# Fitting a nanobody to a glutaredoxin domain-containing protein

A phenylalanine, on a helix that also bears acidic residues and small alanines, marks the site considered here. The target is a glutaredoxin domain-containing protein from Chaetocerotophycidae, and the site extends to a nearby strand and loops.

Target sequence: MKYAAIATIAIASIAGAAAFTSGKQFSRQSVALNSSAADFVQAEIAANDVVVFSKSYCPFCKKTKDLFDDLKVTPTIYELNQMDDGADIQDALLELSGQKTVPNVYIKGEHIGGNDACQAAAKDGSLQSKLGL

Starting nanobody: QVQLQESGGGLVQPGGSLRLSCSASGSNFIVNSMGWYRQALGKQRELVANINTDGRTVYIDSVKGRFTISRDNAKNMVYLQMNSLKPEDTAVYFCNAAISLDIKTGIPQRYWGQGTQVTVSS

Structure prediction before any mutation:
């Protein structure tokens, strides 16, 4: 888990002073981020081989899901538009990856990107290599 | 609908131990991941530990070596064994789970329990 690295890239804000403890970096303060959502995103990325953050109405999200289905890979999928804290999760993804858009794809802890990135990686074989196919 | 229910909180002296339990109940669901979050008075809710269906675990640094998360998939239970408790561990502990209600089309949603108080005080 890379809490410390991710917390370090978050914009220091009003909540930061209250969260620091001697020598620990389990969470860095960002008042704009729900710490529960940021923690959830990082835990799921660390614990699952393929995670797709998606919106159910998004055509590019469908293309990405179809790509993984064609590869016989079943990702862990979160439909942010159907989750009470979906907007907070999307904000956490922006802070973590630099990408606010969906689909937002992680493979074995590595940020891959959106549909264009996944399709390009599949075309040149690197996506399959990352998946161990 | 799925309901999460915590138990096992209470008052304990520093250095003591508690075991939290959380059950997921309902019909026709799959539990994708389960975990524990805590919220101390005046603080934001924070992750403590999480465990996925494959048994992979994540802990925050402040509890590593003292807390152990485990799950019983047959019973849809998650447990948090808390050893060497410190006053800083005082918080309301919430069970959280990512649960799919429909196996065929189900996308996991996050569900929360009502919380159980843990107080570490001499």
């Amino acid at each position: 888990m890379k809490y410390a690295a991710i917390a370090t890239i978050a914009i220091a804000s009003i909540a930061g002073a209250a969260a620091f403890t001697s020598g620990k970096q389990f969470s860095r303060q960002s008042v704009a981020l729900n710490s529960s959502a940021a923690d959830f995103v990082q835990a799921e990325i660390a614990a699952n081989d393929v995670v797709v953050f998606s919106k159910s109405y998004c055509p590019f999200c469908k293309k990405t899901k179809d790509l993984f289905d064609d590869l016989k890979v079943t990702p862990t999928i979160y439909e942010l538009n159907q989750m009470d804290d979906g907007a907070d999760i999307q904000d956490a993804l922006l802070e973590l990856s630099g990408q606010k858009t969906v689909p937002n794809v992680y493979i074995k802890g590595e940020h891959i990107g959106g549909n264009d990135a996944c399709q390009a990686a599949a075309k040149d074989g690197s996506l399959q290599s990352k998946l161990g196919l | 609908q799925v309901q999460l229910q915590e138990s096992g909180g209470g008052l304990v002296q520093p250095g003591g131990s508690l075991r939290l339990s959380c059950s997921a109940s309902g019909s026709n669901f799959i539990v994708n991941s389960m975990g524990w979050y805590r919220q101390a008075l005046g603080k934001q809710r924070e992750l403590v530990a999480n465990i996925n269906t494959d048994g992979r675990t994540v802990y925050i640094d402040s509890v590593k070596g003292r807390f152990t998360i485990s799950r019983d998939n047959a019973k849809n239970m998650v447990y948090l064994q808390m050893n060497s408790l410190k006053p800083e561990d005082t918080a309301v502990y919430f069970c959280n789970a990512a649960i799919s209600l429909d196996i065929k089309t189900g996308i996991p949603q996050r569900y929360w329990g009502q919380g159980t108080q843990v107080t570490v005080s001499s």

All structures and binding effects described here are computed, not measured. Residues are numbered sequentially along each chain, without an antibody numbering scheme.

At the start, the binder's framework and its CDR1 and CDR2 loops meet the target between Ser35 and Asp49. CDR3 covers the target's Phe40 and Tyr78 and reaches Asp85.

## 1. N32D

Introducing N32D into CDR1 decreases the binder's predicted affinity. Asn32 has no steady target contact in the starting design, and the mutant cannot be placed reliably. A negative charge near the target's Glu44 may be unwelcome. Asn32 stays.

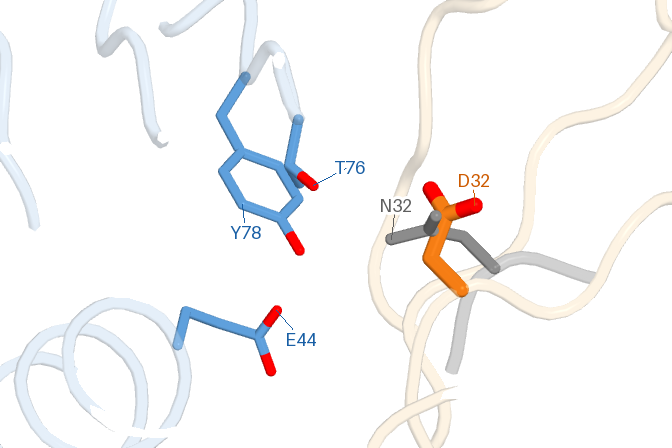
N32D near target Glu44, Thr76 and Tyr78, with the old side chain gray, the new one orange and target residues blue. Dashes in these pictures mark polar contacts in a single prediction; the description keeps to bonds found in a majority of the models.

## 2. S33T

S33T within CDR1 favors binding in the prediction. Ser33 hydrogen-bonds to the target's Glu44, and threonine keeps that bond while also packing against the glutamate. The added methyl group probably improves the fit, although the binder shifts and loses the packing of its Asn52 on target Ala47 and its Ala98 on target Tyr78. The change is carried forward.

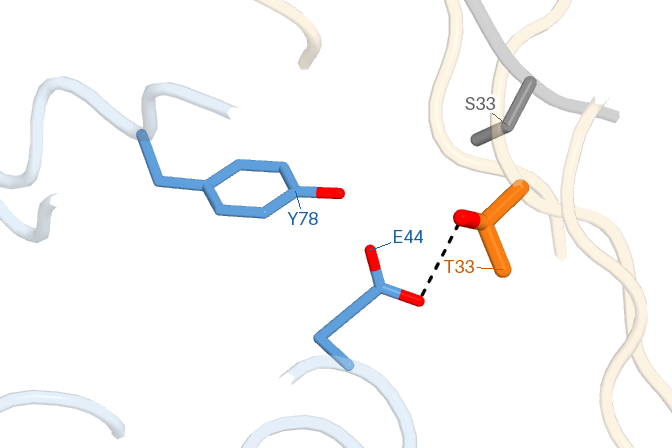
S33T beside target Glu44 and Tyr78.

## 3. T57S and L101Q

If T57S in CDR2 and L101Q in CDR3 are introduced, binding is expected to improve. Position 57 has no steady contact before or after, while Gln101, unlike the leucine, just grazes target Ile77.

The binder settles differently, however. Its Asn32 gains a hydrogen bond to target Tyr78, its Ala98 returns to that ring, and its Ser100 packs against target Thr76. In exchange, binder Asn52, Val58 and Ile107 lose contacts with target Asn48, Ala47 and Glu79, respectively. Both changes are kept, and neither can be credited alone.

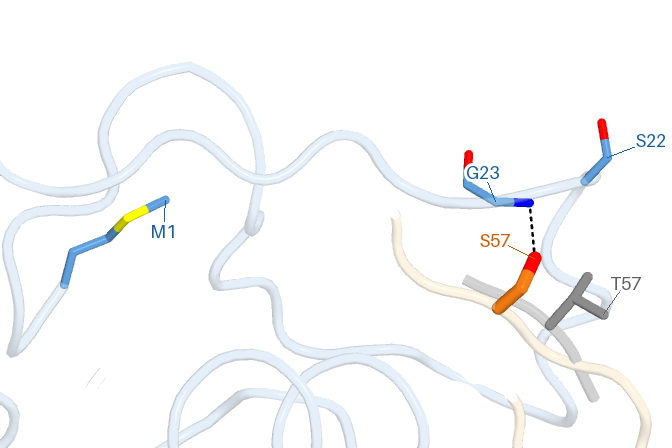
T57S with target Met1, Ser22 and Gly23.

## 4. S100R and R110K

Predicted affinity after S100R and R110K, both in CDR3, stands far below that of the best design so far. Ser100 had packed against target Thr76 and hydrogen-bonded to the backbone of Ile77. Arg110 had rested on target Phe40 and Met83 while forming a salt bridge with Asp85.

The mutant yields no reliable complex and is discarded. Arginine may crowd the strand, and lysine lacks the flat guanidinium group, but these effects cannot be separated here.

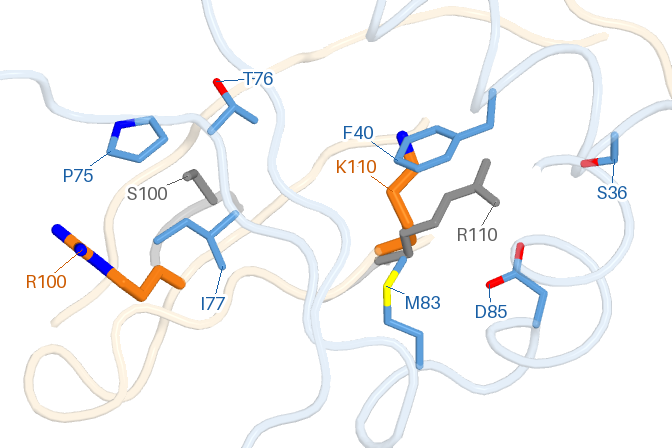
S100R and R110K laid onto the earlier pose, with target residues including Phe40, Thr76, Ile77, Met83 and Asp85.

## 5. R110E

Introducing R110E alone sharply decreases predicted affinity, leaving no trustworthy placement. Glutamate would face the target's Asp85 with a like charge and offer less surface to Phe40 and Met83, which plausibly explains the loss. Arg110 is retained.

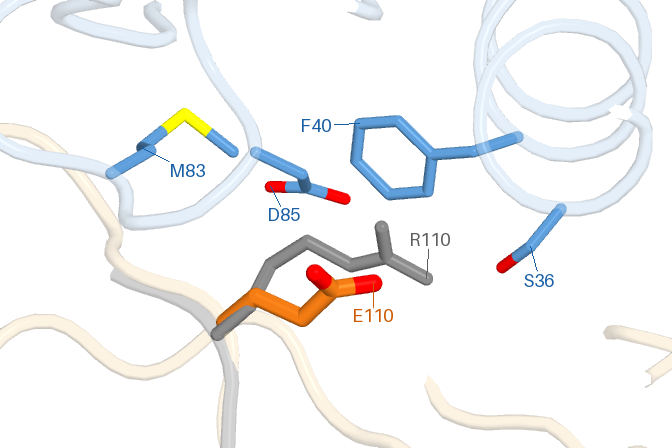
R110E laid onto the earlier pose, with target Ser36, Phe40, Met83 and Asp85.

## 6. N32Y and G106R

N32Y in CDR1 and G106R in CDR3 together have a roughly neutral influence on predicted binding. Asn32 by now hydrogen-bonds to target Glu44, Asn48 and Tyr78, whereas tyrosine holds no steady contact. Position 106 only brushes target Gln82 with either residue.

The binder's Thr33 also loses its bond to Glu44, but its Asn50 gains one, and its Val58 packs against target Ala47. These gains may offset the losses. Neither change is kept.

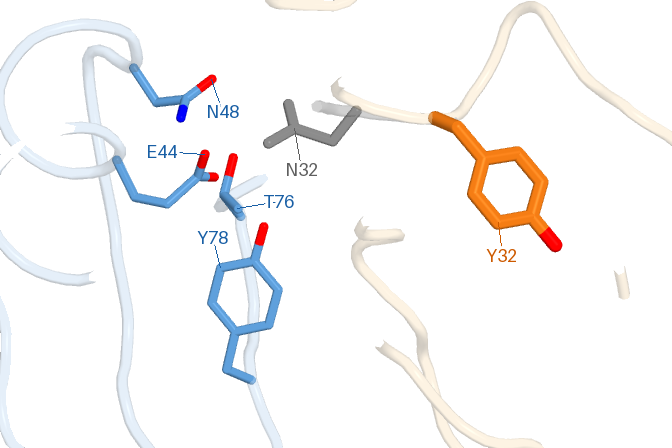
N32Y among target Glu44, Asn48, Thr76 and Tyr78.

## 7. N50G

If N50G is introduced into CDR2, binding is predicted to weaken greatly. Asn50 touches target Ala43 and Glu44 only lightly, so its contacts hardly explain why the mutant cannot be placed with confidence. Glycine may leave a cavity or loosen the backbone. Asn50 stays.

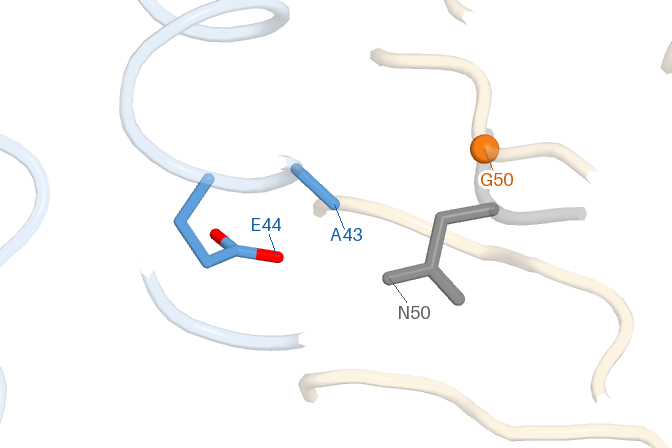
N50G opposite target Ala43 and Glu44.

## 8. I99N and S100R

Computed affinity after I99N and S100R in CDR3 falls far below that of the best design so far. Ile99 had only skimmed target Ile77 and Tyr78, while Ser100 had bonded to that strand's backbone. No dependable complex emerges, and both changes are dropped. Both mutants carrying Arg100 fare badly, which casts suspicion on its bulk without isolating it.

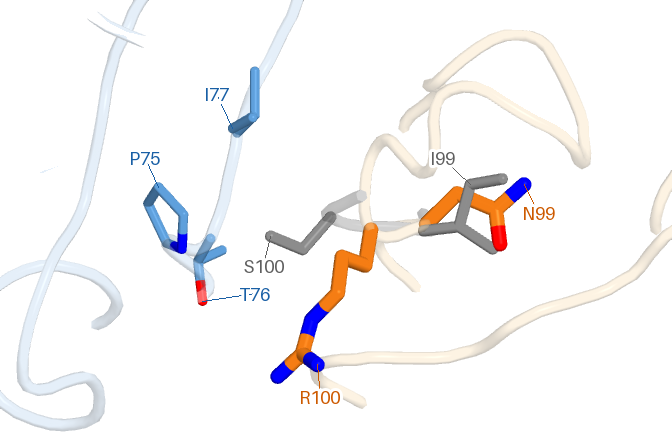
I99N and S100R with target Pro75, Thr76 and Ile77.

## 9. S57T and G106R

Introducing S57T into CDR2 and G106R into CDR3 greatly decreases modelled affinity. Ser57 has no steady contact, Gly106 only grazes target Gln82, and the mutant's placement is uncertain. Both new residues have appeared in earlier modelled complexes, so the contacts do not explain this result. The pair is rejected.

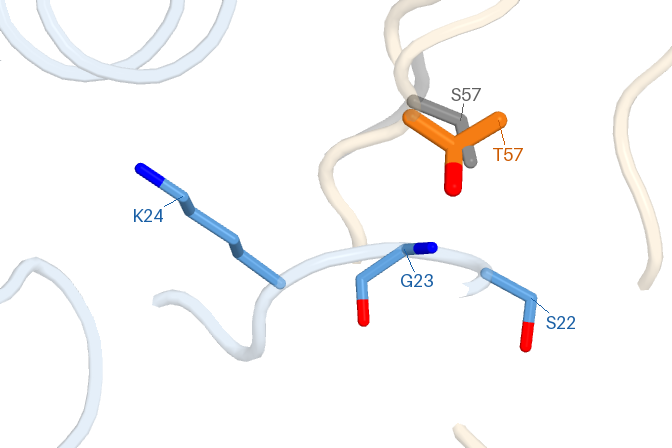
S57T laid onto the earlier pose, with target Ser22, Gly23 and Lys24.

## 10. Y59R

Y59R within CDR2 strongly disfavors predicted binding. Tyr59 has no steady target contact at this stage, yet the mutant finds no reliable position on the target. The aromatic ring may support the nanobody's own structure in a way that flexible, charged arginine cannot. Tyr59 remains.

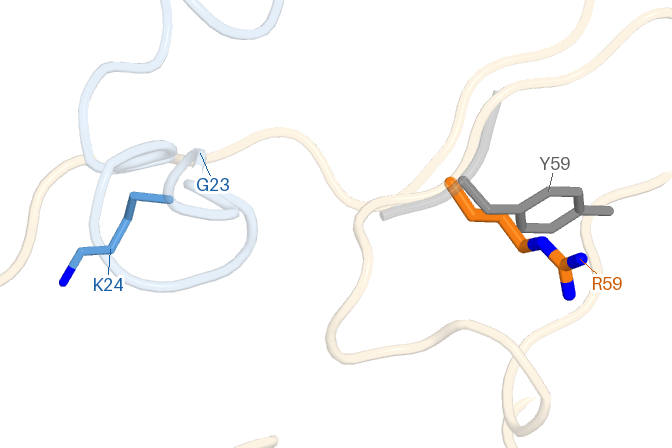
Y59R near target Gly23 and Lys24.

## 11. N52M

If N52M is introduced into CDR2, binding is expected to weaken severely. The amide of Asn52 hydrogen-bonds to the backbone of target Ala47. Methionine is longer and cannot donate such a bond, a likely reason why no convincing complex results. Asn52 is kept.

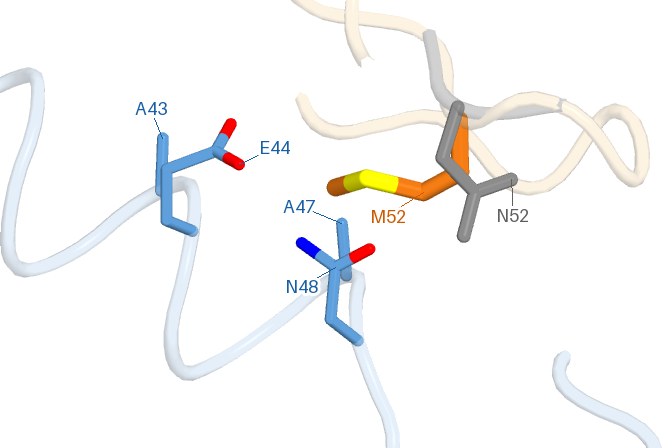
N52M laid onto the earlier pose, with target Ala43, Glu44, Ala47 and Asn48.

## 12. D54E

Predicted affinity after D54E in CDR2 stands above that of the best design so far. Neither acid contacts the target steadily, but the binder's Asn52 regains a hydrogen bond to target Asn48. The longer side chain may act indirectly by adjusting the loop. Glu54 is carried forward.

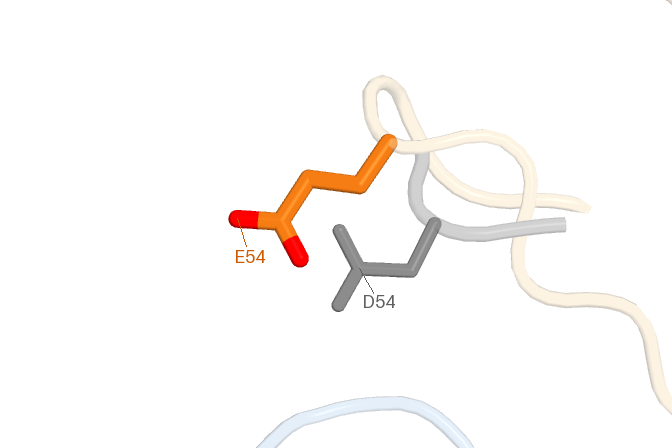
D54E, with no target residue close enough to be drawn.

## 13. T33V

Introducing T33V into CDR1 steeply decreases predicted affinity. Valine has nearly the shape of threonine but lacks the hydroxyl that bonds to target Glu44, and the mutant has no reliable placement. Mutant 6 lost that bond without an overall penalty, so the cost here may include setting a wholly nonpolar side chain against the carboxylate. Thr33 stays.

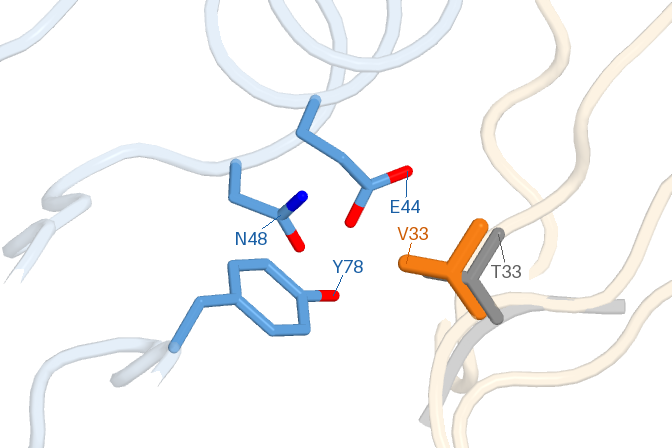
T33V laid onto the earlier pose, with target Glu44, Asn48 and Tyr78.

## 14. T105R

T105R within CDR3 strongly favors predicted binding. Neither side chain holds a steady target contact, but the binder shifts. Its Ile107 now forms backbone-to-backbone hydrogen bonds with target Ile77 and Glu79 and packs against Tyr78.

This sheet-like pairing appears to outweigh the lost contacts of binder Asn32, Arg56 and Ala98 with target Tyr78, Ala47 and Phe40, respectively. How arginine promotes it is unclear. The change is kept.

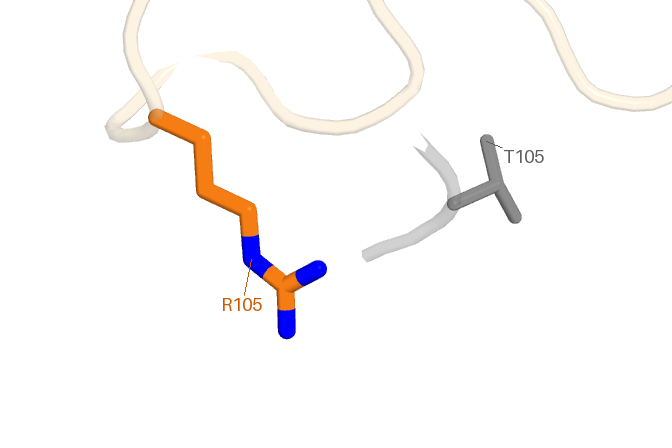
T105R, with the old binder laid onto the new pose and no target residue close enough to be drawn.

## 15. G55L

If G55L is introduced into CDR2, predicted binding stays about the same. The pose shifts, but neither residue contacts the target steadily, so the added hydrophobic surface apparently goes unused. Gly55 remains.

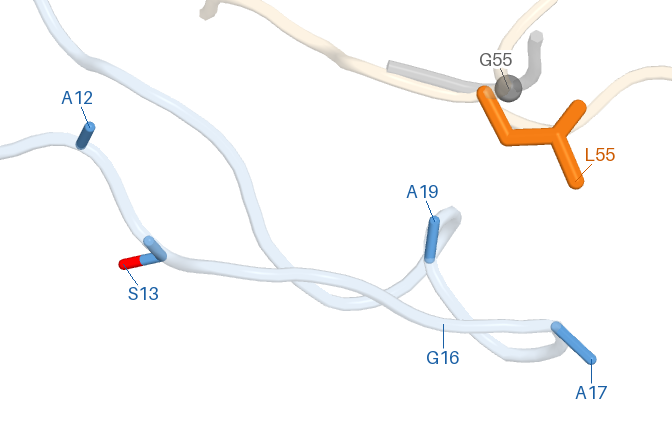
G55L with target Ala12, Ser13, Gly16, Ala17 and Ala19.

## 16. Y59F

Computed affinity after Y59F in CDR2 stands about level with that of the best design so far. Tyr59 now brushes target Ile9 and Phe26, while phenylalanine, in a shifted pose, makes no steady contact. Taken with Y59R, this suggests that the ring matters more than its hydroxyl. The change is not adopted.

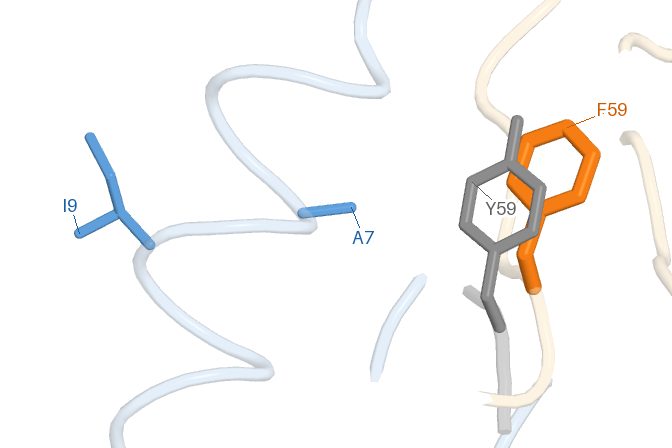
Y59F near target Ala7 and Ile9.

## The resulting design

The best design overall is mutant 14, which carries S33T, D54E, T57S, L101Q and T105R. Its interface is modelled with confidence, and its predicted binding is far better than that of the starting nanobody.

Final sequence: QVQLQESGGGLVQPGGSLRLSCSASGSNFIVNTMGWYRQALGKQRELVANINTEGRSVYIDSVKGRFTISRDNAKNMVYLQMNSLKPEDTAVYFCNAAISQDIKRGIPQRYWGQGTQVTVSS

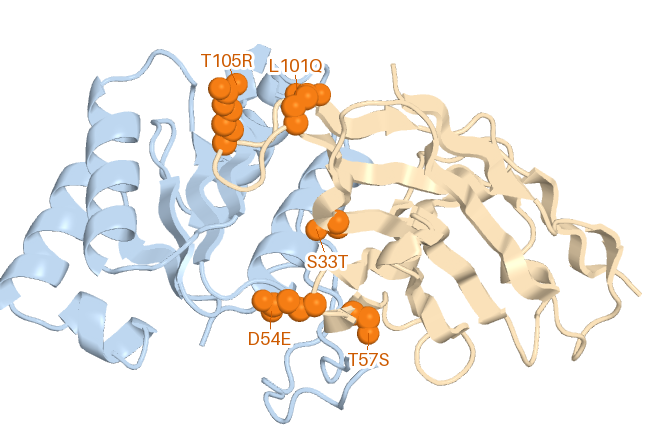
The final complex, with the target pale blue, the binder pale orange and side chains that differ from the start as orange spheres.

## What this target wants from a binder

Around the target helix, the predictions favor compact polar side chains: threonine at binder position 33 against Glu44, asparagine at 50 over Ala43, and asparagine at 52 bonding to Ala47 and Asn48. The binder's Arg56 pairs with target Asp49, while framework Tyr37, Leu47 and Ile60 add packing around target Ser36, Asp39 and Phe26.

In CDR3, they favor Arg110, which covers target Phe40 and Met83 and pairs with Asp85, and an Ile107 backbone aligned with the target strand around Tyr78. Binder Glu54 and Arg105 seem to help indirectly, and an aromatic ring appears preferable at 59.

The predictions argue against acidic residues at binder positions 32 and 110, nonpolar replacements at 33 and 52, glycine at 50 and arginine at 59. Arginine at 100 is also suspect, although it appears only alongside other changes.